# Tuning a minibinder against an HD domain protein

The target was an HD domain protein from Eubacteriales, possibly a single domain of a longer chain. Its binding site combined a helical surface rich in aromatic side chains with flanking loops carrying acidic residues.

Target sequence: MIEAITLKMIQHSQGNRHDIQHFLKVWVYARTIGLAEKLNDEKQKILEIAALCHDIACPFCRQKDGRALGEDQEREGAKMIPAFLAEFNLTPGEIERIAYLVGHHHHPESIDDLDYQILIEADYLVNADEAGYELNAIVVFGKPFFRTTTGKQILKEMYFKEGAQ

Starting minibinder, 76 residues: MTEADLNPEERRALEALERATGQGARFAFLVPLPEVRAFLDDFLRRKGYSPRVASRVWLVVRRRVLRRARRYRAAQ

This is the structural model for those sequences.
């Protein structure tokens, strides 16, 4: 199932290699953190699909310009999820949760469960590297947000590892 | 105060800050306000902005942080 959804997301991205690489990286981080944190199988499935699909509205919103990157992307993405996932063997409840995660992934003040927390940690790890966030900004704002042992360890290995000068 | 109240130099300073913090700005409600301000002041000083510019940008950032903090408390 995951491989079929991945291929559908690649097709949906209309040749945008940055978008394709982005959601693949988010998926791998989310999968790794979820498995290491012993997330149950149902939540793990929801998390991985949400990670692959979280930017589903990016192609659509990019065509509109303006304020398409935040709340518009979330709103449009959440609306696309039911039809996009209808062909896969997912329950209505699973599709509803995935749509909720897609529709709220820019709202860390609204985190309600571990799958949501892991998704935001994974997305942050990818964006911090892709966009080149300043190290001090990661220390002040990123580090206090991480809650999972695994996410904290990954962040530490990437940015705070002590070594030779 | 909102970003609409900023002059062009102050707006450029806000935009530079936004690029440096990225998604982390959304997490600032978890950080004590003095620490958020300390980061902002140091960052803008290193980019060559005056303390006056930093103070004006701070008013915008503080408003955003407090708004998210209120949403977070309401969701509890």
């Amino acid at each position: 199932m995951i491989e079929a959804i991945t291929l559908k997301m690649i097709q949906h991205s209309q040749g945008n290699r940055h978008d394709i690489q982005h959601f693949l990286k988010v998926w791998v981080y989310a999968r790794t953190i979820g498995l290491a944190e012993k997330l149950n199988d149902e939540k793990q499935k929801i998390l991985e699909i949400a990670a692959l699909c979280h930017d589903i509205a990016c192609p659509f919103c990019r065509q509109k310009d303006g304020r398409a990157l935040g709340e518009d992307q979330e709103r449009e993405g959440a609306k696309m999820i039911p039809a996009f996932l209808a062909e896969f063997n997912l329950t209505p409840g699973e599709i509803e949760r995935i749509a909720y995660l897609v529709g709220h992934h820019h709202h860390p003040e609204s985190i309600d469960d571990l799958d949501y927390q892991i998704l935001i940690e994974a997305d942050y790890l990818v964006n911090a590297d892709e966009a080149g966030y300043e190290l001090n900004a990661i220390v002040v704002f990123g580090k206090p947000f991480f809650r999972t042992t695994t996410g904290k360890q990954i962040l530490k290995e990437m940015y705070f590892k002590e070594g030779a000068q | 105060m909102t970003e609409a109240d900023l002059n062009p130099e102050e707006r450029r300073a806000l935009e530079a800050l936004e690029r440096a913090t990225g998604q982390g700005a959304r997490f600032a409600f978890l950080v004590p306000l003095p620490e958020v301000r300390a980061f902002l002041d140091d960052f803008l000083r290193r980019k060559g902005y005056s303390p006056r510019v930093a103070s004006r940008v701070w008013l915008v950032v503080r408003r955003r942080v407090l708004r998210r903090a209120r949403r977070y408390r309401a969701a509890q």

All structures were computed, and each effect reflects a prediction model's score for the interface rather than a measurement. In each round a script mutated the parent, the best design so far, and only improvements were carried forward.

## The aromatic surface and its neighboring loops

Round 1 tested Phe29Tyr + Arg71His. Phe29 lay against target Pro108 and Glu109, and Arg71 formed a salt bridge with that glutamate. The variant was inferior by the score. Both new residues touched Glu109, but the bridge and position 29's proline contact were gone, and either loss may have mattered.

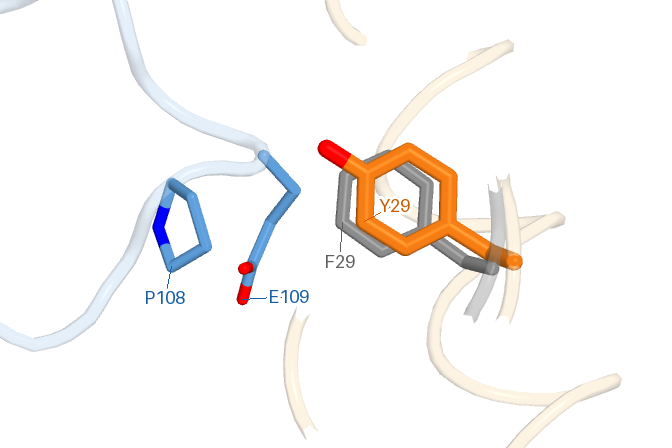
Phe29Tyr beside target Pro108 and Glu109, with the old side chain gray, the new one orange and target residues blue. Each close-up shows one of several predicted models, with close polar atoms joined by dashes; some don't hold up in repeat predictions, and the text doesn't count them.

Round 2 introduced Phe27Thr + Val31Phe. Phe27 nestled among target Pro108, Ile120, Tyr124, Phe141 and Phe145, while Val31 met target Val140 and Phe141. The pair was predicted to destabilize the complex greatly. Threonine reached only Pro108 and Phe145, and Phe31 shifted toward target Pro144, suggesting an underfilled pocket with misplaced bulk nearby.

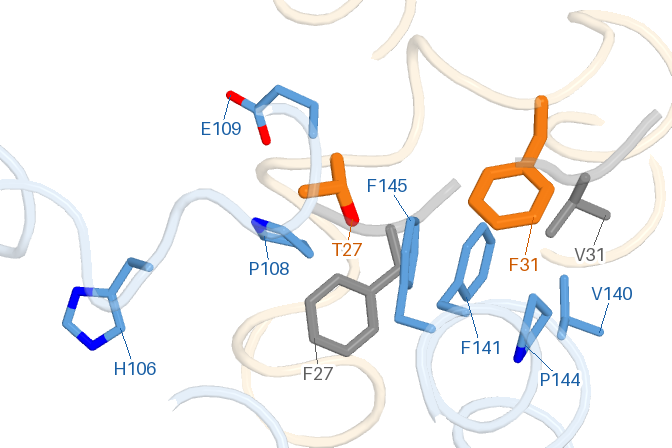
Phe27Thr + Val31Phe near target Pro108, Val140, Phe141 and Phe145.

In round 3, Leu30Phe + Phe39Met replaced a leucine touching target Phe145 and a ring resting on target Asn136, Ala137 and Phe141. The design came out far behind in the prediction. Met39 retained its neighbors, but Phe30 lost Phe145, and binder Phe27 and Val31 left Phe141. Either mutation may have disturbed the packing.

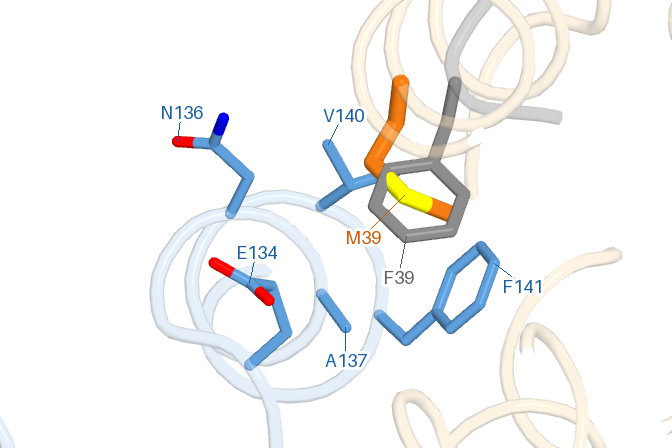
Phe39Met with target Asn136, Ala137, Val140 and Phe141.

Round 4, Arg26Asn + Val31Phe, changed the arginine lying along target His106 and Pro108 and the loop valine beside target Val140 and Phe141. It was predicted to impair binding severely. The binder could not be placed reliably, leaving no contacts to interpret.

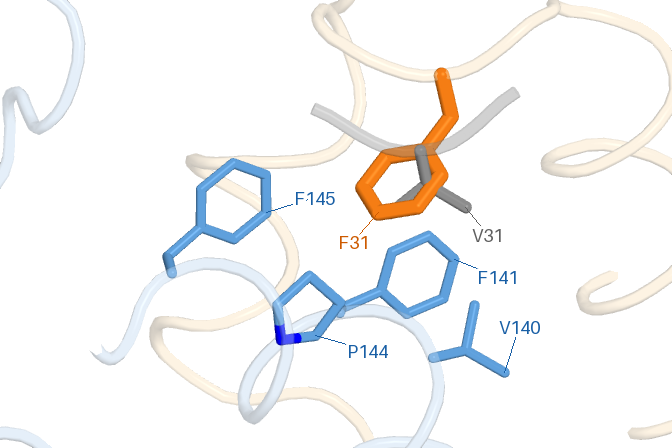
Val31Phe with target Val140, Phe141, Pro144 and Phe145.

Round 5 made Thr21Ala in helix 1, where threonine touched target Ala137 and Phe141. This design was superior by the score and became the parent. Alanine kept the Phe141 contact, although binder Ala20 and Phe43 parted from target Glu134. A small nonpolar group may sit more comfortably against the ring.

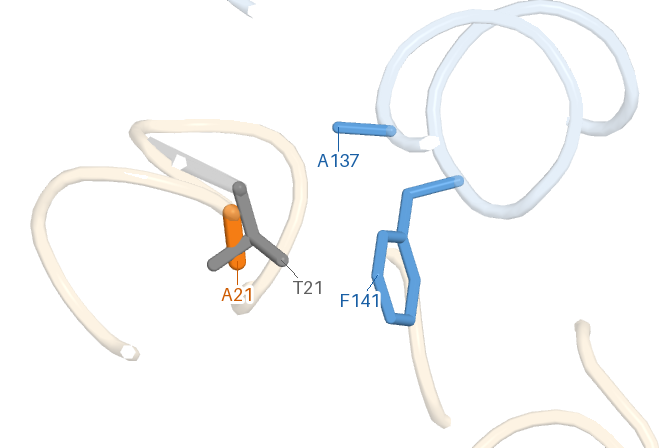
Thr21Ala beside target Ala137 and Phe141.

In round 6, Phe27Tyr added a hydroxyl to the ring occupying the pocket around target Ile120 and Tyr124. The mutation was predicted to destabilize the complex. Tyrosine lost target Tyr124 and Phe141, perhaps because its polar tip was hard to accommodate in greasy surroundings.

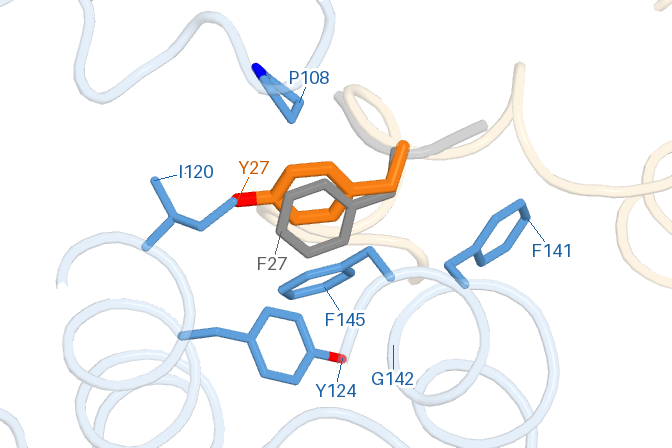
Phe27Tyr among target Pro108, Ile120, Tyr124, Phe141 and Phe145.

Round 7 tried Arg71Gln on the helix 4 arginine paired with target Glu109. The score was essentially unchanged. Glutamine made no lasting target contact, so this salt bridge apparently contributed little, as is common when water competes for the charges.

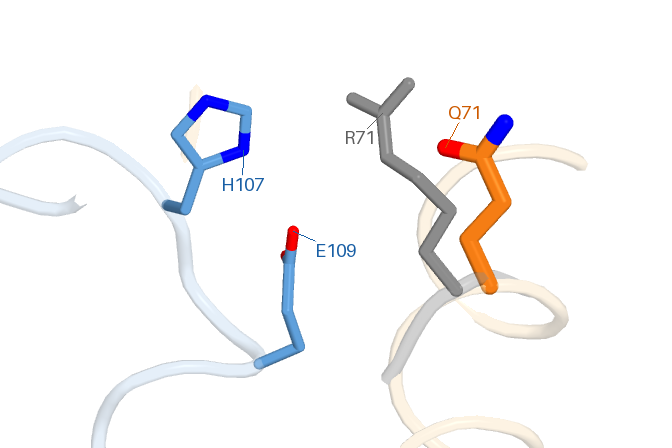
Arg71Gln near target His107 and Glu109.

## The polar rim and the pocket it borders

Round 8 combined Gln23Met + Tyr72His. Gln23 hydrogen-bonded to target Asp123 and Asn127 and touched Tyr124, while Tyr72 leaned on target Glu109. The pair came out ahead in the prediction, and both were kept. Methionine lay across the same neighbors and preserved a backbone hydrogen bond to target Tyr133, while histidine gained one to the Glu109 backbone. Either the nonpolar packing or the new bond could have helped.

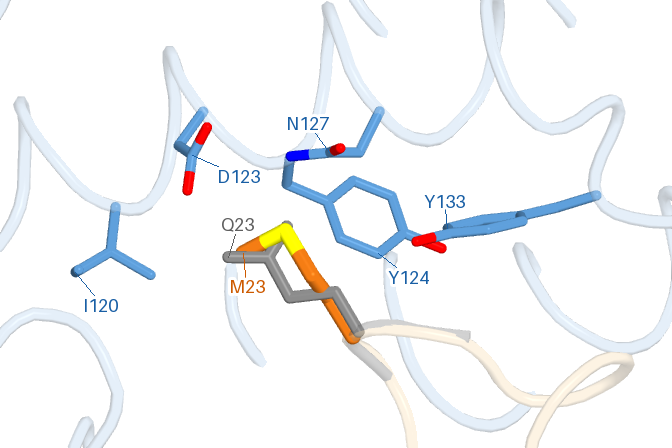
Gln23Met with target Asp123, Tyr124, Asn127 and Tyr133.

Round 9, Ala21Glu + Val36Pro, altered residues that both touched target Phe141. The variant was far inferior by the score, and no dependable binding arrangement emerged. A charge beside the ring or a proline distorting helix 3 could have been responsible.

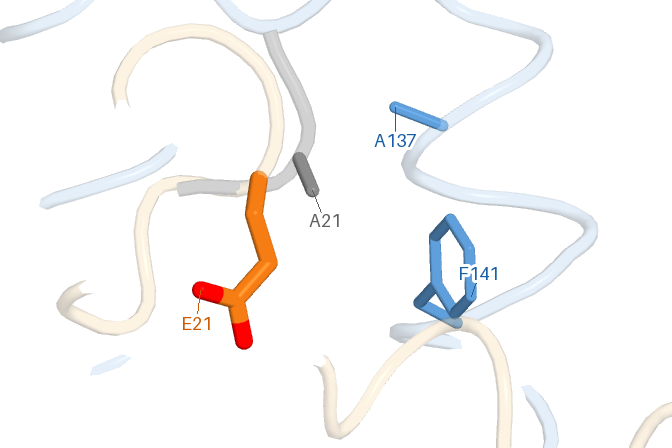
Ala21Glu laid onto the earlier design's pose, beside target Ala137 and Phe141.

Round 10 brought Arg26Leu + His72Arg. Arg26 rested on target His106 and Pro108, and His72 bonded to the target Glu109 backbone. The design finished about level with the parent in the prediction. Leucine preserved the packing, hinting that position 26 needed no charge. Arg72 still touched Glu109, but lost the hydrogen bond and approached the like charge of target Arg147.

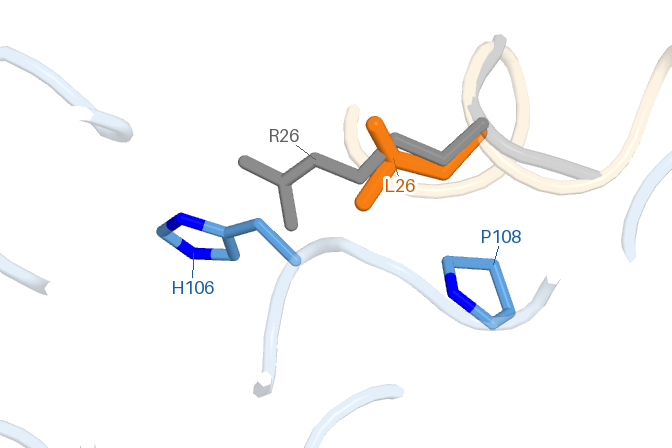
Arg26Leu against target His106 and Pro108.

In round 11, Arg46Ile replaced helix 3's salt-bridge partner for target Glu134. It was predicted to impair binding. Isoleucine had no persistent contact with the target, and binder Arg68 lost its hydrogen bond to the target His106 backbone. These changes alone did not establish the cause.

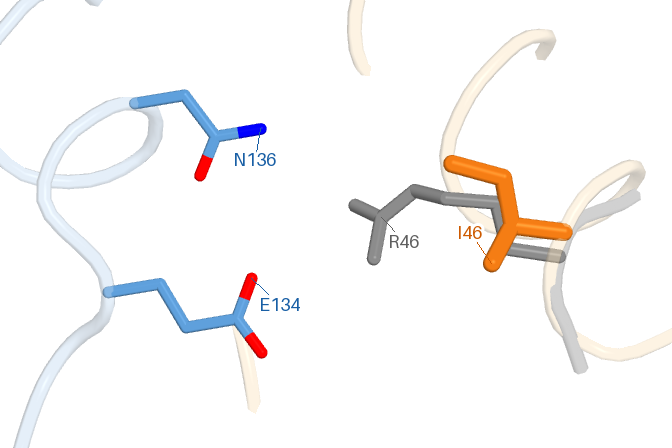
Arg46Ile near target Glu134 and Asn136.

Round 12 applied Phe27Met + Arg71Lys to the pocket-filling ring and the arginine bridging to target Glu109. Predicted stability hardly moved. Methionine touched only target Tyr124 and Phe145, lysine met Glu109 without a bridge, and binder Arg26 gained a bond to the target His106 backbone. A flexible nonpolar chain seemed acceptable in the pocket, at least in this pairing.

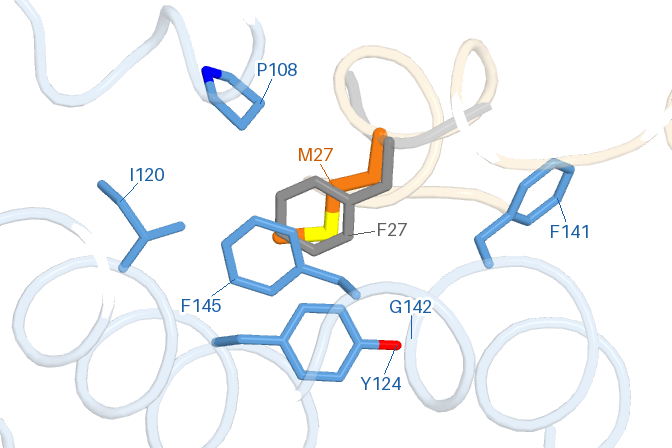
Phe27Met among target Pro108, Ile120, Tyr124, Phe141 and Phe145.

Round 13 tested Asp42Asn at a helix 3 position with no regular target partner. The score stayed about the same. Asparagine found no partner either, which probably explains why removing the charge mattered little.

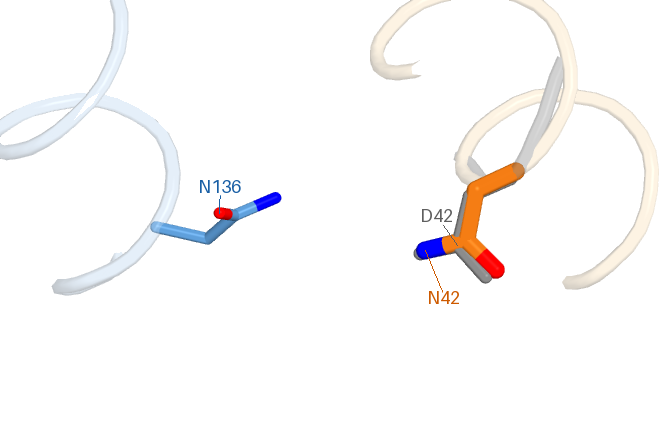
Asp42Asn near target Asn136.

Round 14, Ala21Tyr + Phe27Trp, enlarged both the alanine against target Phe141 and the ring in the pocket. The variant fell far behind in the prediction. Both positions kept their neighbors, and tryptophan added a hydrogen bond to the Phe141 backbone. However, binder Phe29 lost target Pro108, and binder Arg68 lost contacts with target His106 and Glu109. The added bulk may have pushed the binder away from that loop.

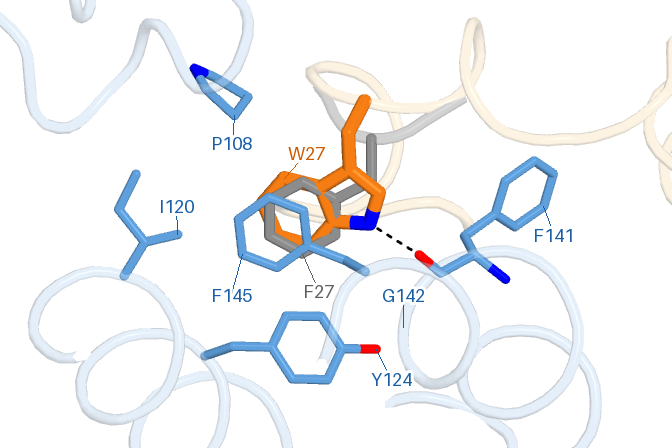
Phe27Trp among target Pro108, Ile120, Tyr124, Phe141 and Phe145.

## The flanks of the site

Round 15 paired Met23Lys + Phe39Tyr. Met23 lay across target Asp123, Tyr124 and Asn127, and Phe39 covered target Asn136, Ala137, Val140 and Phe141. Predicted binding was much as before. Lysine formed a salt bridge with Asp123 but left Tyr124, and tyrosine hydrogen-bonded to target Glu134. The new polar bonds may only have repaid the cost of shedding water.

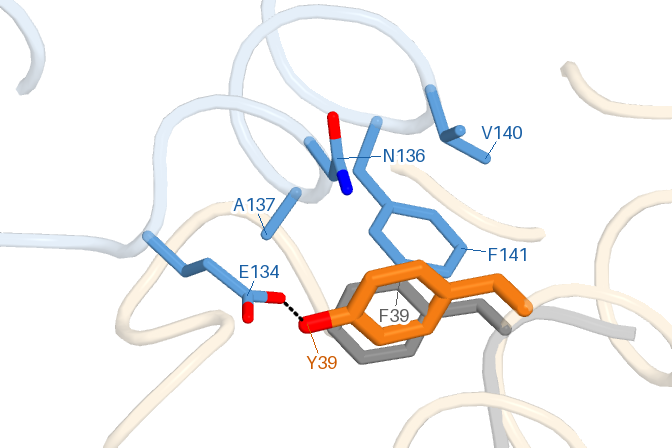
Phe39Tyr with target Glu134, Asn136, Ala137, Val140 and Phe141.

In round 16, Arg26Asn + Phe29Leu changed the helix 2 residues spanning target His106, Pro108 and Glu109. The pair was predicted to destabilize the complex sharply. Asn26 bonded to the His106 backbone, yet neither new residue reached Pro108, and binder Met23 lost target Asp123, Tyr124 and Tyr133. Reduced packing on the proline may have shifted the helix.

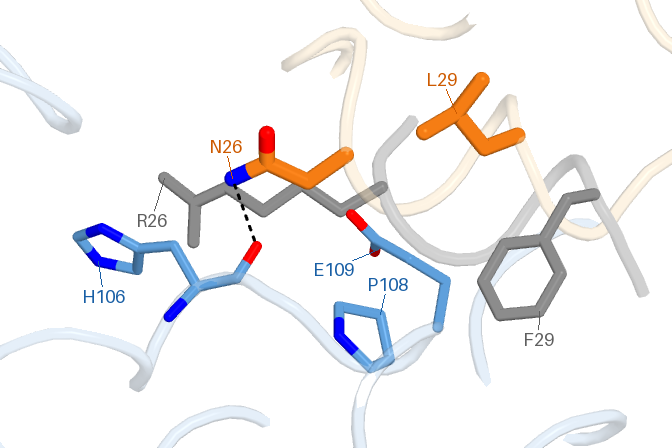
Arg26Asn + Phe29Leu beside target His106, Pro108 and Glu109.

Round 17 introduced Ala25Leu + Ala75Arg. Ala25 had no consistent target contact, and Ala75 only grazed target Glu109 and Ser110. Together the mutations were predicted to improve binding, and both entered the parent. Leucine reached target Phe141, which binder Val31 relinquished, while arginine rested on Ser110 and bonded to its backbone. Binder Ala20 also regained its backbone bond to target Glu134. Longer side chains probably extended the interface, though neither was tested alone.

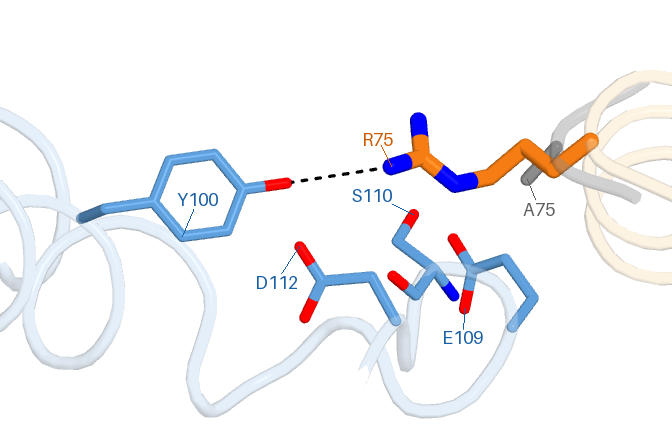
Ala75Arg near target Tyr100, Glu109, Ser110 and Asp112.

Round 18, Arg46Asp, reversed the charge of the residue paired with target Glu134. The variant was comparable by the score and was not kept. Aspartate made no lasting contact, so the bridge looked dispensable here, and its loss alone is a poor explanation for the earlier isoleucine result.

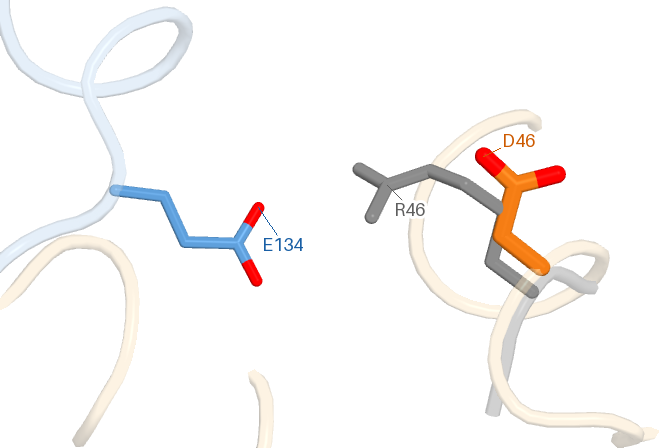
Arg46Asp near target Glu134.

## The whole interface

The best design came from round 17 and carried Thr21Ala + Gln23Met + Ala25Leu + Tyr72His + Ala75Arg. By the score, it was far superior to the start.

Final sequence: MTEADLNPEERRALEALERAAGMGLRFAFLVPLPEVRAFLDDFLRRKGYSPRVASRVWLVVRRRVLRRARRHRARQ

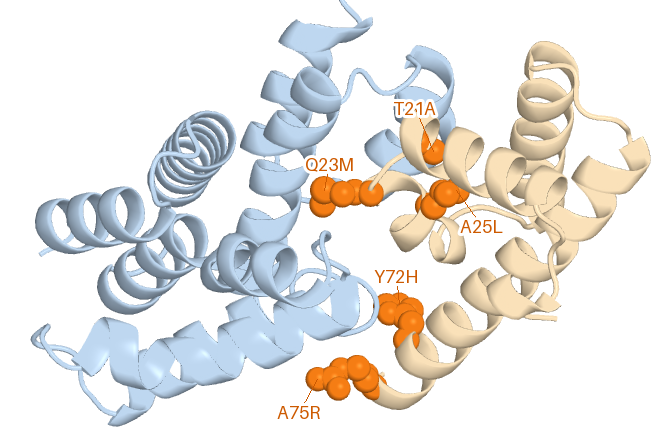
The final complex, with the target pale blue, the binder pale orange and side chains that differ from the start as orange spheres.

The predictions favored a nonpolar center. Binder position 27 suited phenylalanine, or methionine in one pairing, in the pocket by target Tyr124 and Phe145. A small Ala21, with Leu25, Ala28, Val36 and Phe39, surrounded target Phe141, while Leu30 and Val31 covered target Phe145 and Val140. Phe29 and either arginine or leucine at position 26 maintained packing on target Pro108.

At the rim, the favored design laid Met23 along target Tyr124 and used His72 and Arg75 as hydrogen-bond donors to the backbone of target Glu109 and Ser110. Salt bridges from binder positions 46 and 71 appeared less important. The predictions disfavored tyrosine at 27 and isoleucine at 46. With less certainty, because the mutations came in pairs, they also argued against bulk or charge at 21, asparagine at 26, threonine or tryptophan at 27, replacing Phe29, phenylalanine at 30 or 31, and proline at 36.